The target is the crossover junction endodeoxyribonuclease RuvC from Chlamydia felis: MTQLIMGIDPGTLVSGYAIILVEQRYKIRAHSYGAIRLSSKDSLTQRYKQLFQTISGVLNDITPDAVVLETQYVHKNPQSTIKLGMARGVLVLAAALRDIPVFEYAPNVAKRAVVGRGNASKQQVQLMVSKMLNIPDVLNANCEDIADAFALAICHAHTSSYDFLGVR

The starting design is an 82-residue minibinder: MRRIRRSVQGSKVAEIEYPPLDPEGKWQEVIARFPDSDDPDDEDAPREPVWIRATPNGIEILLENGSFFGLSHEAVAELLVR

The two are predicted to dock like this:
């Protein structure tokens, strides 16, 4: 009956992750979260290795029932798109090696699940996550990636509760 | 004193022993051990500062490189070392 859902918001230098605990009667609580900082002084190869090893360690310590990512989209800077795609691939591989299913949601879908509006600002997402999970420190400007990761996990929790052959 | 063990930075594990934390959530410096995951009991493992604080739902830990993580009380219980 208890389910752990991990959201991940990948970045080229900072990736945020968040794990929620889903209990009976659709109670959602924060379980753990973090920010993984990579050094711009390291090569891309070393950064991907570091990211893979770090997230693999997190998955070994706290094994979620699902990993949730944002749907990949094209940024104005093509190099950023490629680098984010590679980081995302590293994260997917870490989950796949542990047979953890990976789910994807568009940004507007995740925002709608948390705030009720698909075009919500990052600050609105931070505020709602803080209130829903009683984690006021997520309001810190440096925690936007963690709030986005929580939103992805919450979105999956809501979607999966309706995910039985058209049952609502 | 509590002691938790958590995978960090690549293949390293952070072993963090800490006293009762400030209930108002001030950051406190503690010295953590950083053994490799394949030799967690290495007495010569590097020792480095980390910063820890209480939060309403658990603890937060900040590493020297700026990475940090938060753990609910349930998550702390899962990571405790005897």
């Amino acid at each position: 009956m208890t389910q752990l859902i991990m959201g991940i918001d990948p970045g080229t230098l900072v990736s945020g992750y968040a794990i929620i605990l889903v209990e009976q009667r659709y109670k959602i609580r924060a379980h753990s979260y973090g920010a993984i900082r990579l050094s711009s002084k390291d090569s891309l190869t070393q950064r991907y290795k570091q990211l893979f090893q770090t997230i693999s360690g997190v998955l070994n310590d706290i094994t979620p029932d699902a990993v949730v990512l944002e749907t990949q989209y094209v940024h104005k800077n093509p190099q950023s798109t490629i680098k984010l795609g590679m980081a995302r691939g590293v994260l997917v591989l870490a989950a796949a090696l542990r047979d953890i299913p990976v789910f994807e949601y568009a940004p507007n879908v995740a925002k709608r699940a948390v705030v009720g509006r698909g075009n919500a600002s990052k600050q609105q997402v931070q505020l709602m996550v803080s209130k829903m999970l009683n984690i006021p420190d997520v309001l810190n400007a440096n925690c936007e990636d963690i709030a986005d990761a929580f939103a992805l996990a919450i979105c999956h929790a809501h979607t999966s509760s309706y995910d039985f052959l058209g049952v609502r | 004193m509590r002691r938790i063990r958590r995978s960090v930075q690549g293949s390293k594990v952070a072993e963090i022993e800490y006293p009762p934390l400030d209930p108002e959530g001030k950051w406190q410096e503690v010295i953590a051990r950083f053994p490799d995951s394949d030799d967690p009991d290495d007495e010569d493992a590097p020792r480095e500062p980390v910063w820890i604080r209480a939060t309403p739902n658990g603890i937060e830990i900040l590493l020297e490189n700026g990475s940090f993580f938060g753990l609910s009380h349930e998550a702390v219980a899962e990571l405790l070392v005897r």

The binder's sixth strand pairs with a target strand at His31, Tyr33 and Ala35. Its first strand and the following loop meet a target helix at Thr54, Gly57 and Asp61, and further contacts reach target Asn134 and Asp137. All structures and outcomes here are predicted, and binding has not been measured.

Every replacement is in the binder. Each design is built on and compared with the baseline, the best design so far.

## Design 1: positions 10 and 55

Gly10→Asn + Thr55→His underperforms in silico. In its loop, Asn10 keeps the backbone hydrogen bond to target Thr54 and adds contact with target Gln50. His55, in another loop, only grazes the target, as threonine does. These contacts do not explain the decline.

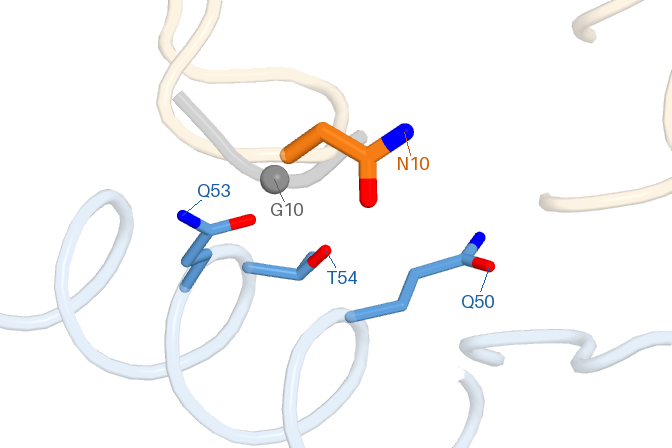
Gly10→Asn is shown with target Gln50, Gln53 and Thr54, with the old residue gray, the new one orange and the target blue. Only one of the repeated predictions is pictured each time, with dashes for its possible hydrogen bonds; the text counts only contacts that most of the models share.

## Design 2: position 10

Gly10→Tyr alone also underperforms. Tyr10 retains the backbone bond, rests against target Gln50 and hydrogen-bonds to target Gln46, while binder Phe68 loses its packing with target Tyr33. Extra contacts at the replaced position do not ensure an improvement.

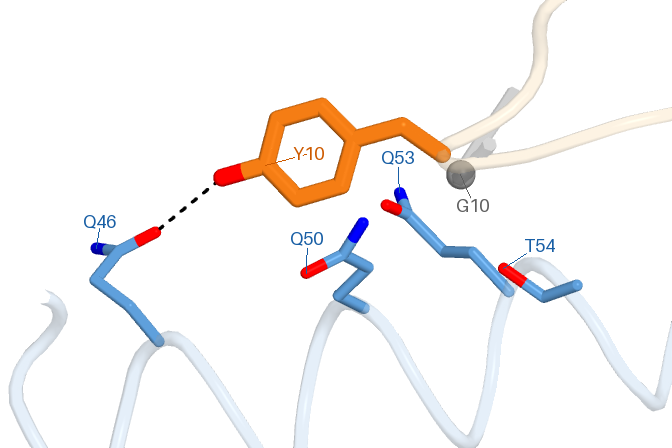
Gly10→Tyr is shown with target Gln46, Gln50, Gln53 and Thr54.

## Design 3: positions 6 and 10

Arg6→Leu + Gly10→Tyr roughly matches the baseline and is not kept. Leu6, in the first strand, gives up a hydrogen bond to target Tyr17 and a salt bridge to target Asp61. Tyr10 again meets target Gln50. Why the pair fares better than Tyr10 alone is unclear.

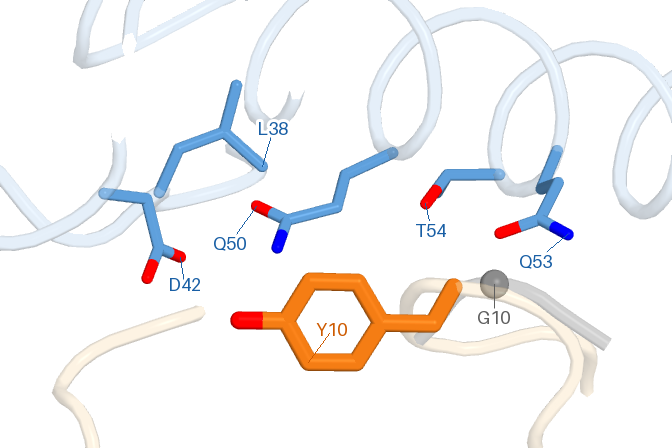
Gly10→Tyr appears with target residues including Gln50, Gln53 and Thr54.

## Design 4: position 65

Asn65→Leu makes little difference, so the baseline stands. This loop position goes from brushing target Arg37 to bonding with it through the binder backbone. Binder Ser67 loses its own bond to that residue, possibly an even trade.

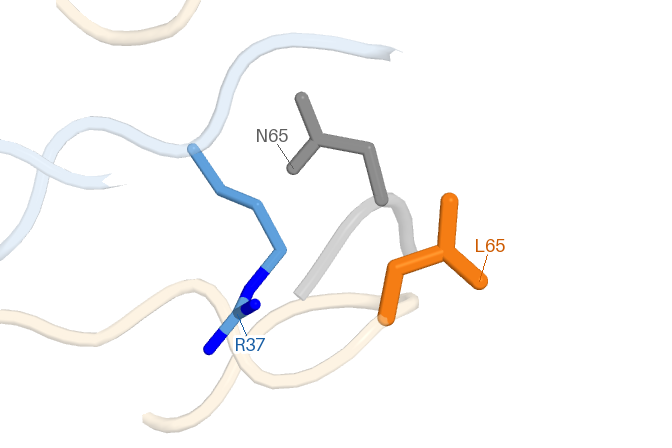
Asn65→Leu is shown beside target Arg37.

## Design 5: positions 11 and 74

With Ser11→Leu + Glu74→Asn, performance stays level and neither is kept. Leu11, in the second strand, makes fuller contact with target Gln53, while Asn74, in the helix, lacks the charge for the salt bridge to target Arg29. The effects may cancel, or both may be small.

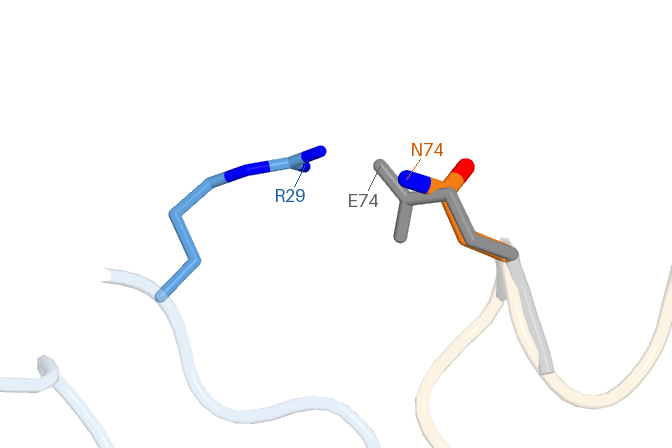
Glu74→Asn is shown beside target Arg29.

## Design 6: position 70

Gly70→Tyr underperforms by a wide margin in silico. Strand pairing with target Tyr33 persists, and the new ring lies against target Ser32 and Tyr33. Binder Glu60, however, loses both its hydrogen bond and its packing with that tyrosine. Having no side chain, glycine probably leaves the room this interaction needs.

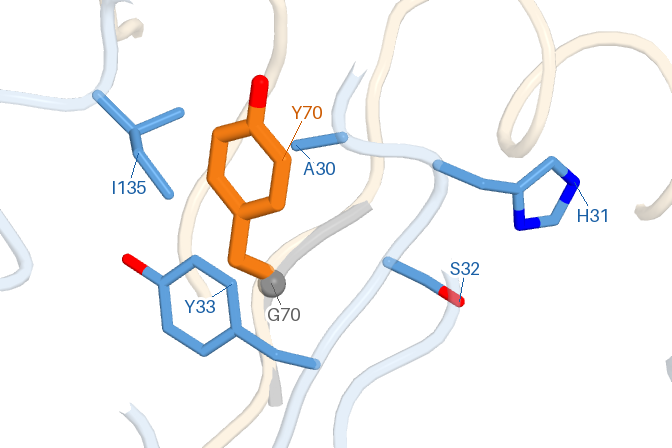
Gly70→Tyr appears with target residues including His31, Ser32 and Tyr33.

## Design 7: position 67

Ser67→Glu slightly underperforms. Serine, in the sixth strand, hydrogen-bonds to the backbone of target Arg37, whereas glutamate makes only glancing contacts and forms no salt bridge. A short hydroxyl side chain may suit this backbone site better than a long acidic one.

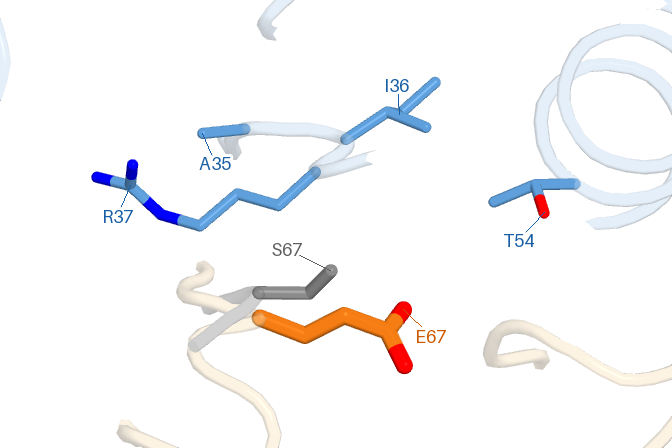
Ser67→Glu is shown with target Ala35, Ile36, Arg37 and Thr54.

## Design 8: positions 10 and 79

Gly10→Glu + Leu79→Arg outperforms in silico and becomes the baseline. Where leucine hardly reaches target Asp61 from the binder helix, Arg79 forms a salt bridge and a hydrogen bond to its backbone. Position 10 moves from target Thr54 to target Gln53, Ser56 and Asn60. The new charge pair is a plausible cause, although the replacements are not separated.

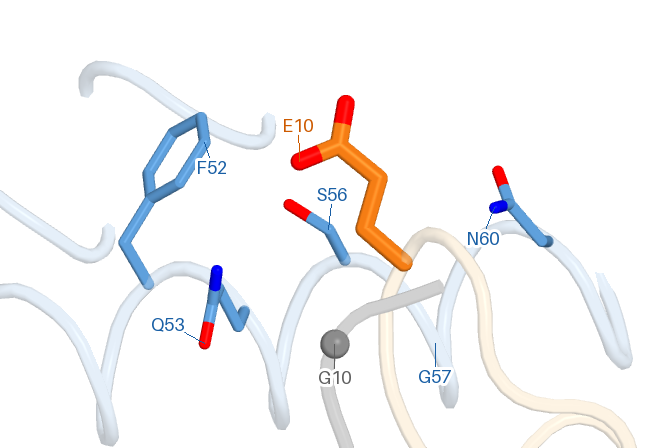
Gly10→Glu is shown with target Gln53, Ser56 and Asn60, the old binder overlaid on the new pose.

## Design 9: positions 10 and 68

Glu10→Asn + Phe68→Leu performs on a par with the baseline and is set aside. Asn10 shifts to target Gln50 and Thr54. Leu68 keeps the strand pairing with target Ala35 but lacks the ring's packing against target Tyr33, Ala35 and Ile146, which may therefore be dispensable.

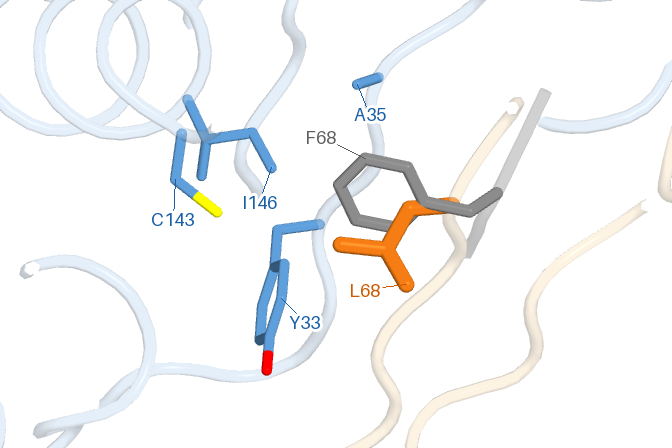
Phe68→Leu is shown with target Tyr33, Ala35, Cys143 and Ile146.

## Design 10: positions 9 and 67

Little changes with Gln9→Met + Ser67→Thr, and the baseline holds. Met9, in the first strand, lies against target Gln53 as glutamine does. Thr67 preserves the bond to the target Arg37 backbone and, with an extra methyl group, also reaches target Ile36.

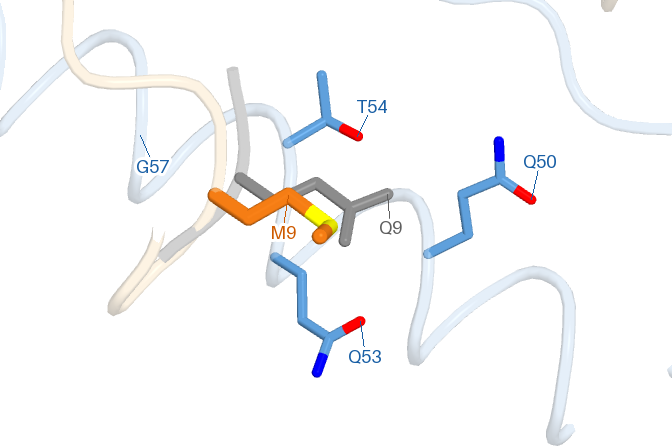
Gln9→Met is shown with target Gln50, Gln53, Thr54 and Gly57.

## Design 11: positions 67 and 79

Ser67→Asn + Arg79→Leu underperforms severely in silico. Asn67 still bonds to the target Arg37 backbone, but Leu79 offers only nonpolar contact with target Asp61, and the binder shifts position. Losing the salt bridge is the likelier cause, though Asn67 may contribute.

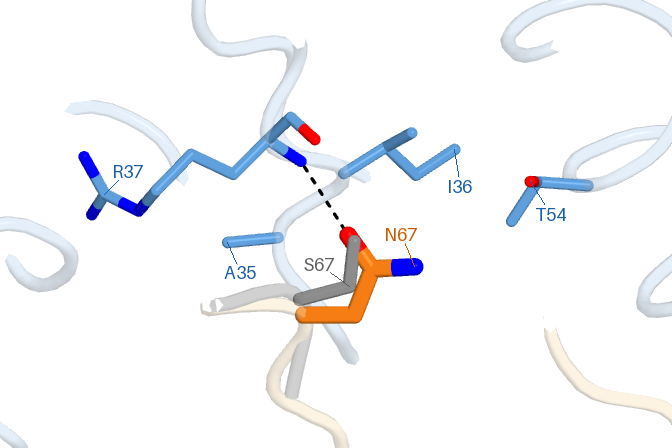
Ser67→Asn is shown with target Ala35, Ile36, Arg37 and Thr54.

## Design 12: positions 11 and 67

Ser11→Gly + Ser67→Thr outperforms the baseline, and both are carried forward. Ser11 has no stable target contact, whereas Gly11 bonds backbone to backbone with target Gln53, perhaps helped by glycine's conformational freedom. Thr67 again adds target Ile36, and binder Ser7 regains hydrogen bonds to target Asp61 lost in design 8. The level result of design 10 points toward Gly11 without isolating it.

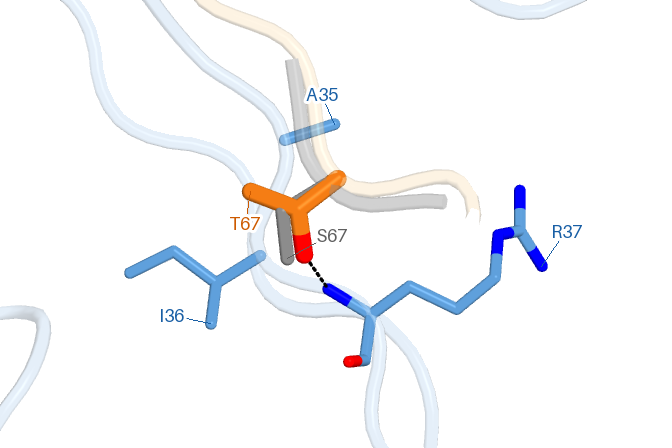
Ser67→Thr is shown with target Ala35, Ile36 and Arg37.

## Design 13: position 10

The reversion Glu10→Gly is about neutral, and Glu10 stays. Both residues bond to target Thr54 through their backbone, and glycine exchanges packing against target Gln50 for another such bond. The glutamate side chain appears to add little here, indirectly supporting a role for Arg79 in design 8.

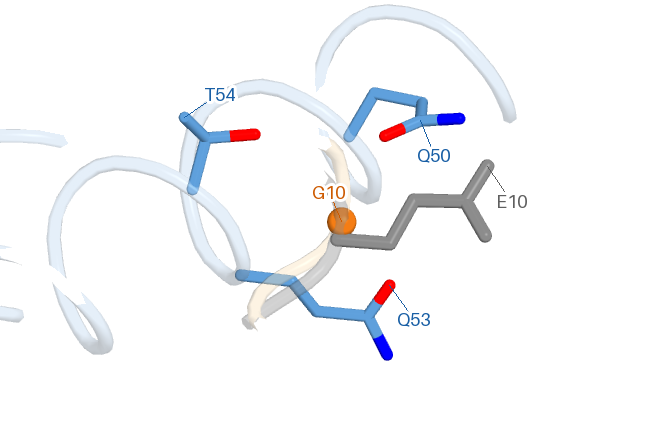
Glu10→Gly is shown with target Gln50, Gln53 and Thr54.

## Design 14: position 68

On its own, Phe68→Leu slightly outperforms in silico and joins the baseline. Backbone pairing with target Ala35 survives, while packing against target Tyr33, Ala35, Cys143 and Ile146 disappears. No new contact accounts for the small gain.

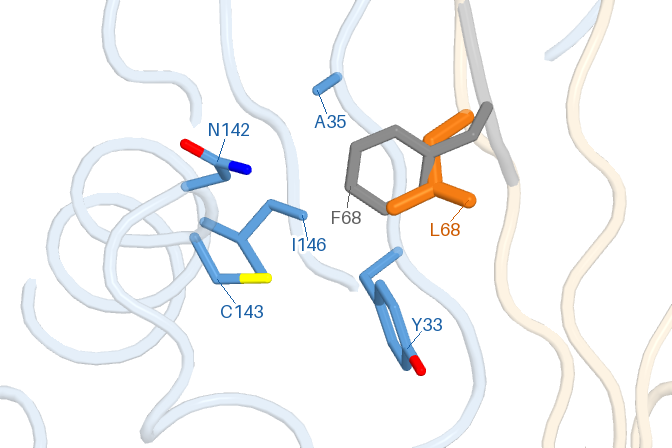
Phe68→Leu appears with target Tyr33, Ala35, Asn142, Cys143 and Ile146.

## Design 15: position 9

Gln9→Met alone comes out even and is not retained. Methionine settles against target Gln53, where glutamine only skims target Thr54. Binder Glu10 gains a salt bridge with target Arg98, but binder Ser7 and Asn57 give up hydrogen bonds, which may offset it.

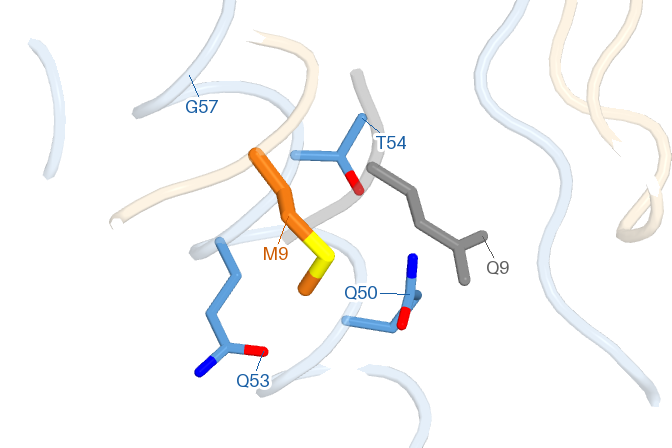
Gln9→Met is shown with target Gln53 and Thr54, the old binder overlaid on the new pose.

## Design 16: position 68

Leu68→Tyr leaves performance essentially unchanged, so leucine remains. Tyrosine keeps the strand pairing, contacts target Ala35 and Ile146, and bonds to the target Asn142 backbone. Since this ring is tolerated, size alone seems unlikely to explain leucine's edge over phenylalanine.

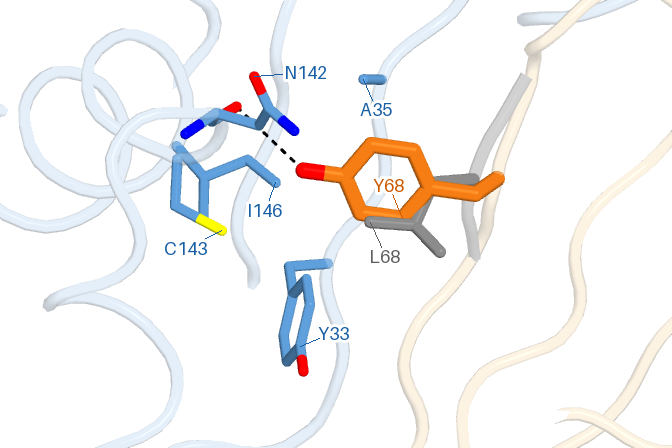
Leu68→Tyr appears with target residues including Ala35, Asn142 and Ile146.

## Design 17: positions 15 and 67

Glu15→Met + Thr67→Ile underperforms in silico. Position 15, in the second strand, has no lasting target contact with either residue. Ile67 has no hydroxyl, loses the bond to target Arg37, and leans on target Thr54 instead of Ile36. That loss may explain the decline, but an indirect effect of Met15 is possible.

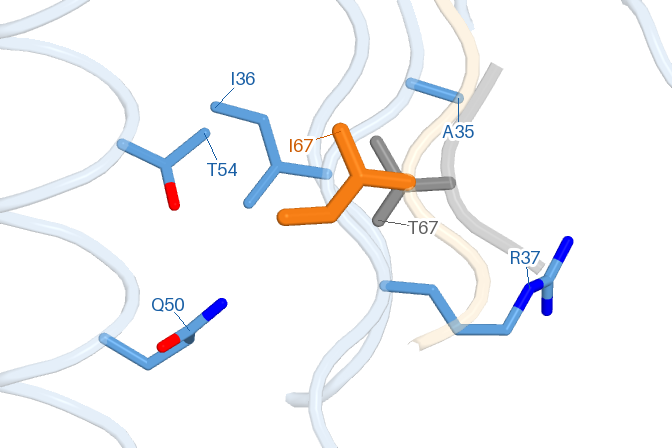
Thr67→Ile appears with target residues including Ile36, Arg37 and Thr54.

## The final design and the target's preferences

Design 14 is the best overall. It carries Gly10→Glu + Ser11→Gly + Ser67→Thr + Phe68→Leu + Leu79→Arg, far outperforms the start in silico, and has a confidently predicted interface.

Its sequence is: MRRIRRSVQEGKVAEIEYPPLDPEGKWQEVIARFPDSDDPDDEDAPREPVWIRATPNGIEILLENGTLFGLSHEAVAERLVR

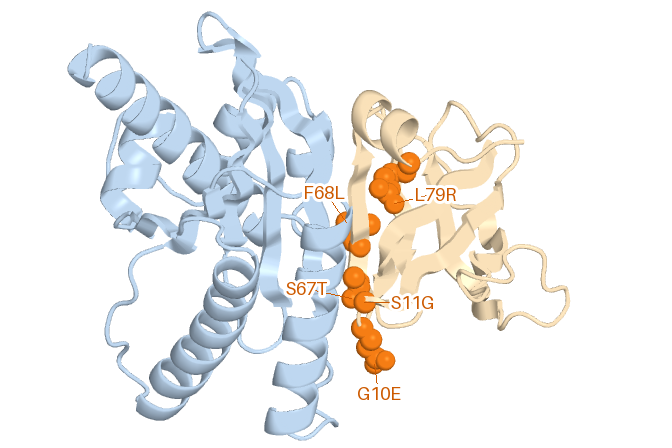
The final complex is shown with the target pale blue, the binder pale orange and the side chains that differ from the start as orange spheres.

The predictions favor an interface built on backbone pairing between binder positions 68, 70 and 72 and target Ala35, Tyr33 and His31. Along this strand they favor glycine at 70, apparently leaving target Tyr33 accessible to binder Glu60, and a small hydroxyl side chain at 67 for the target Arg37 backbone. Leucine is sufficient at 68, and tyrosine does about as well.

At the target helix, they favor arginine at binder position 79, joining Ser7 on target Asp61, and glycine at 11 against the target Gln53 backbone, although both preferences rest on paired replacements. Binder position 9 accepts glutamine or methionine, and 10 accepts glutamate or glycine.

The predictions argue most clearly against a bulky ring at 70, and more tentatively against removing the charge at 79 or the hydroxyl at 67. Adding side-chain contacts at 9, 10 or 68 does not by itself improve predicted binding.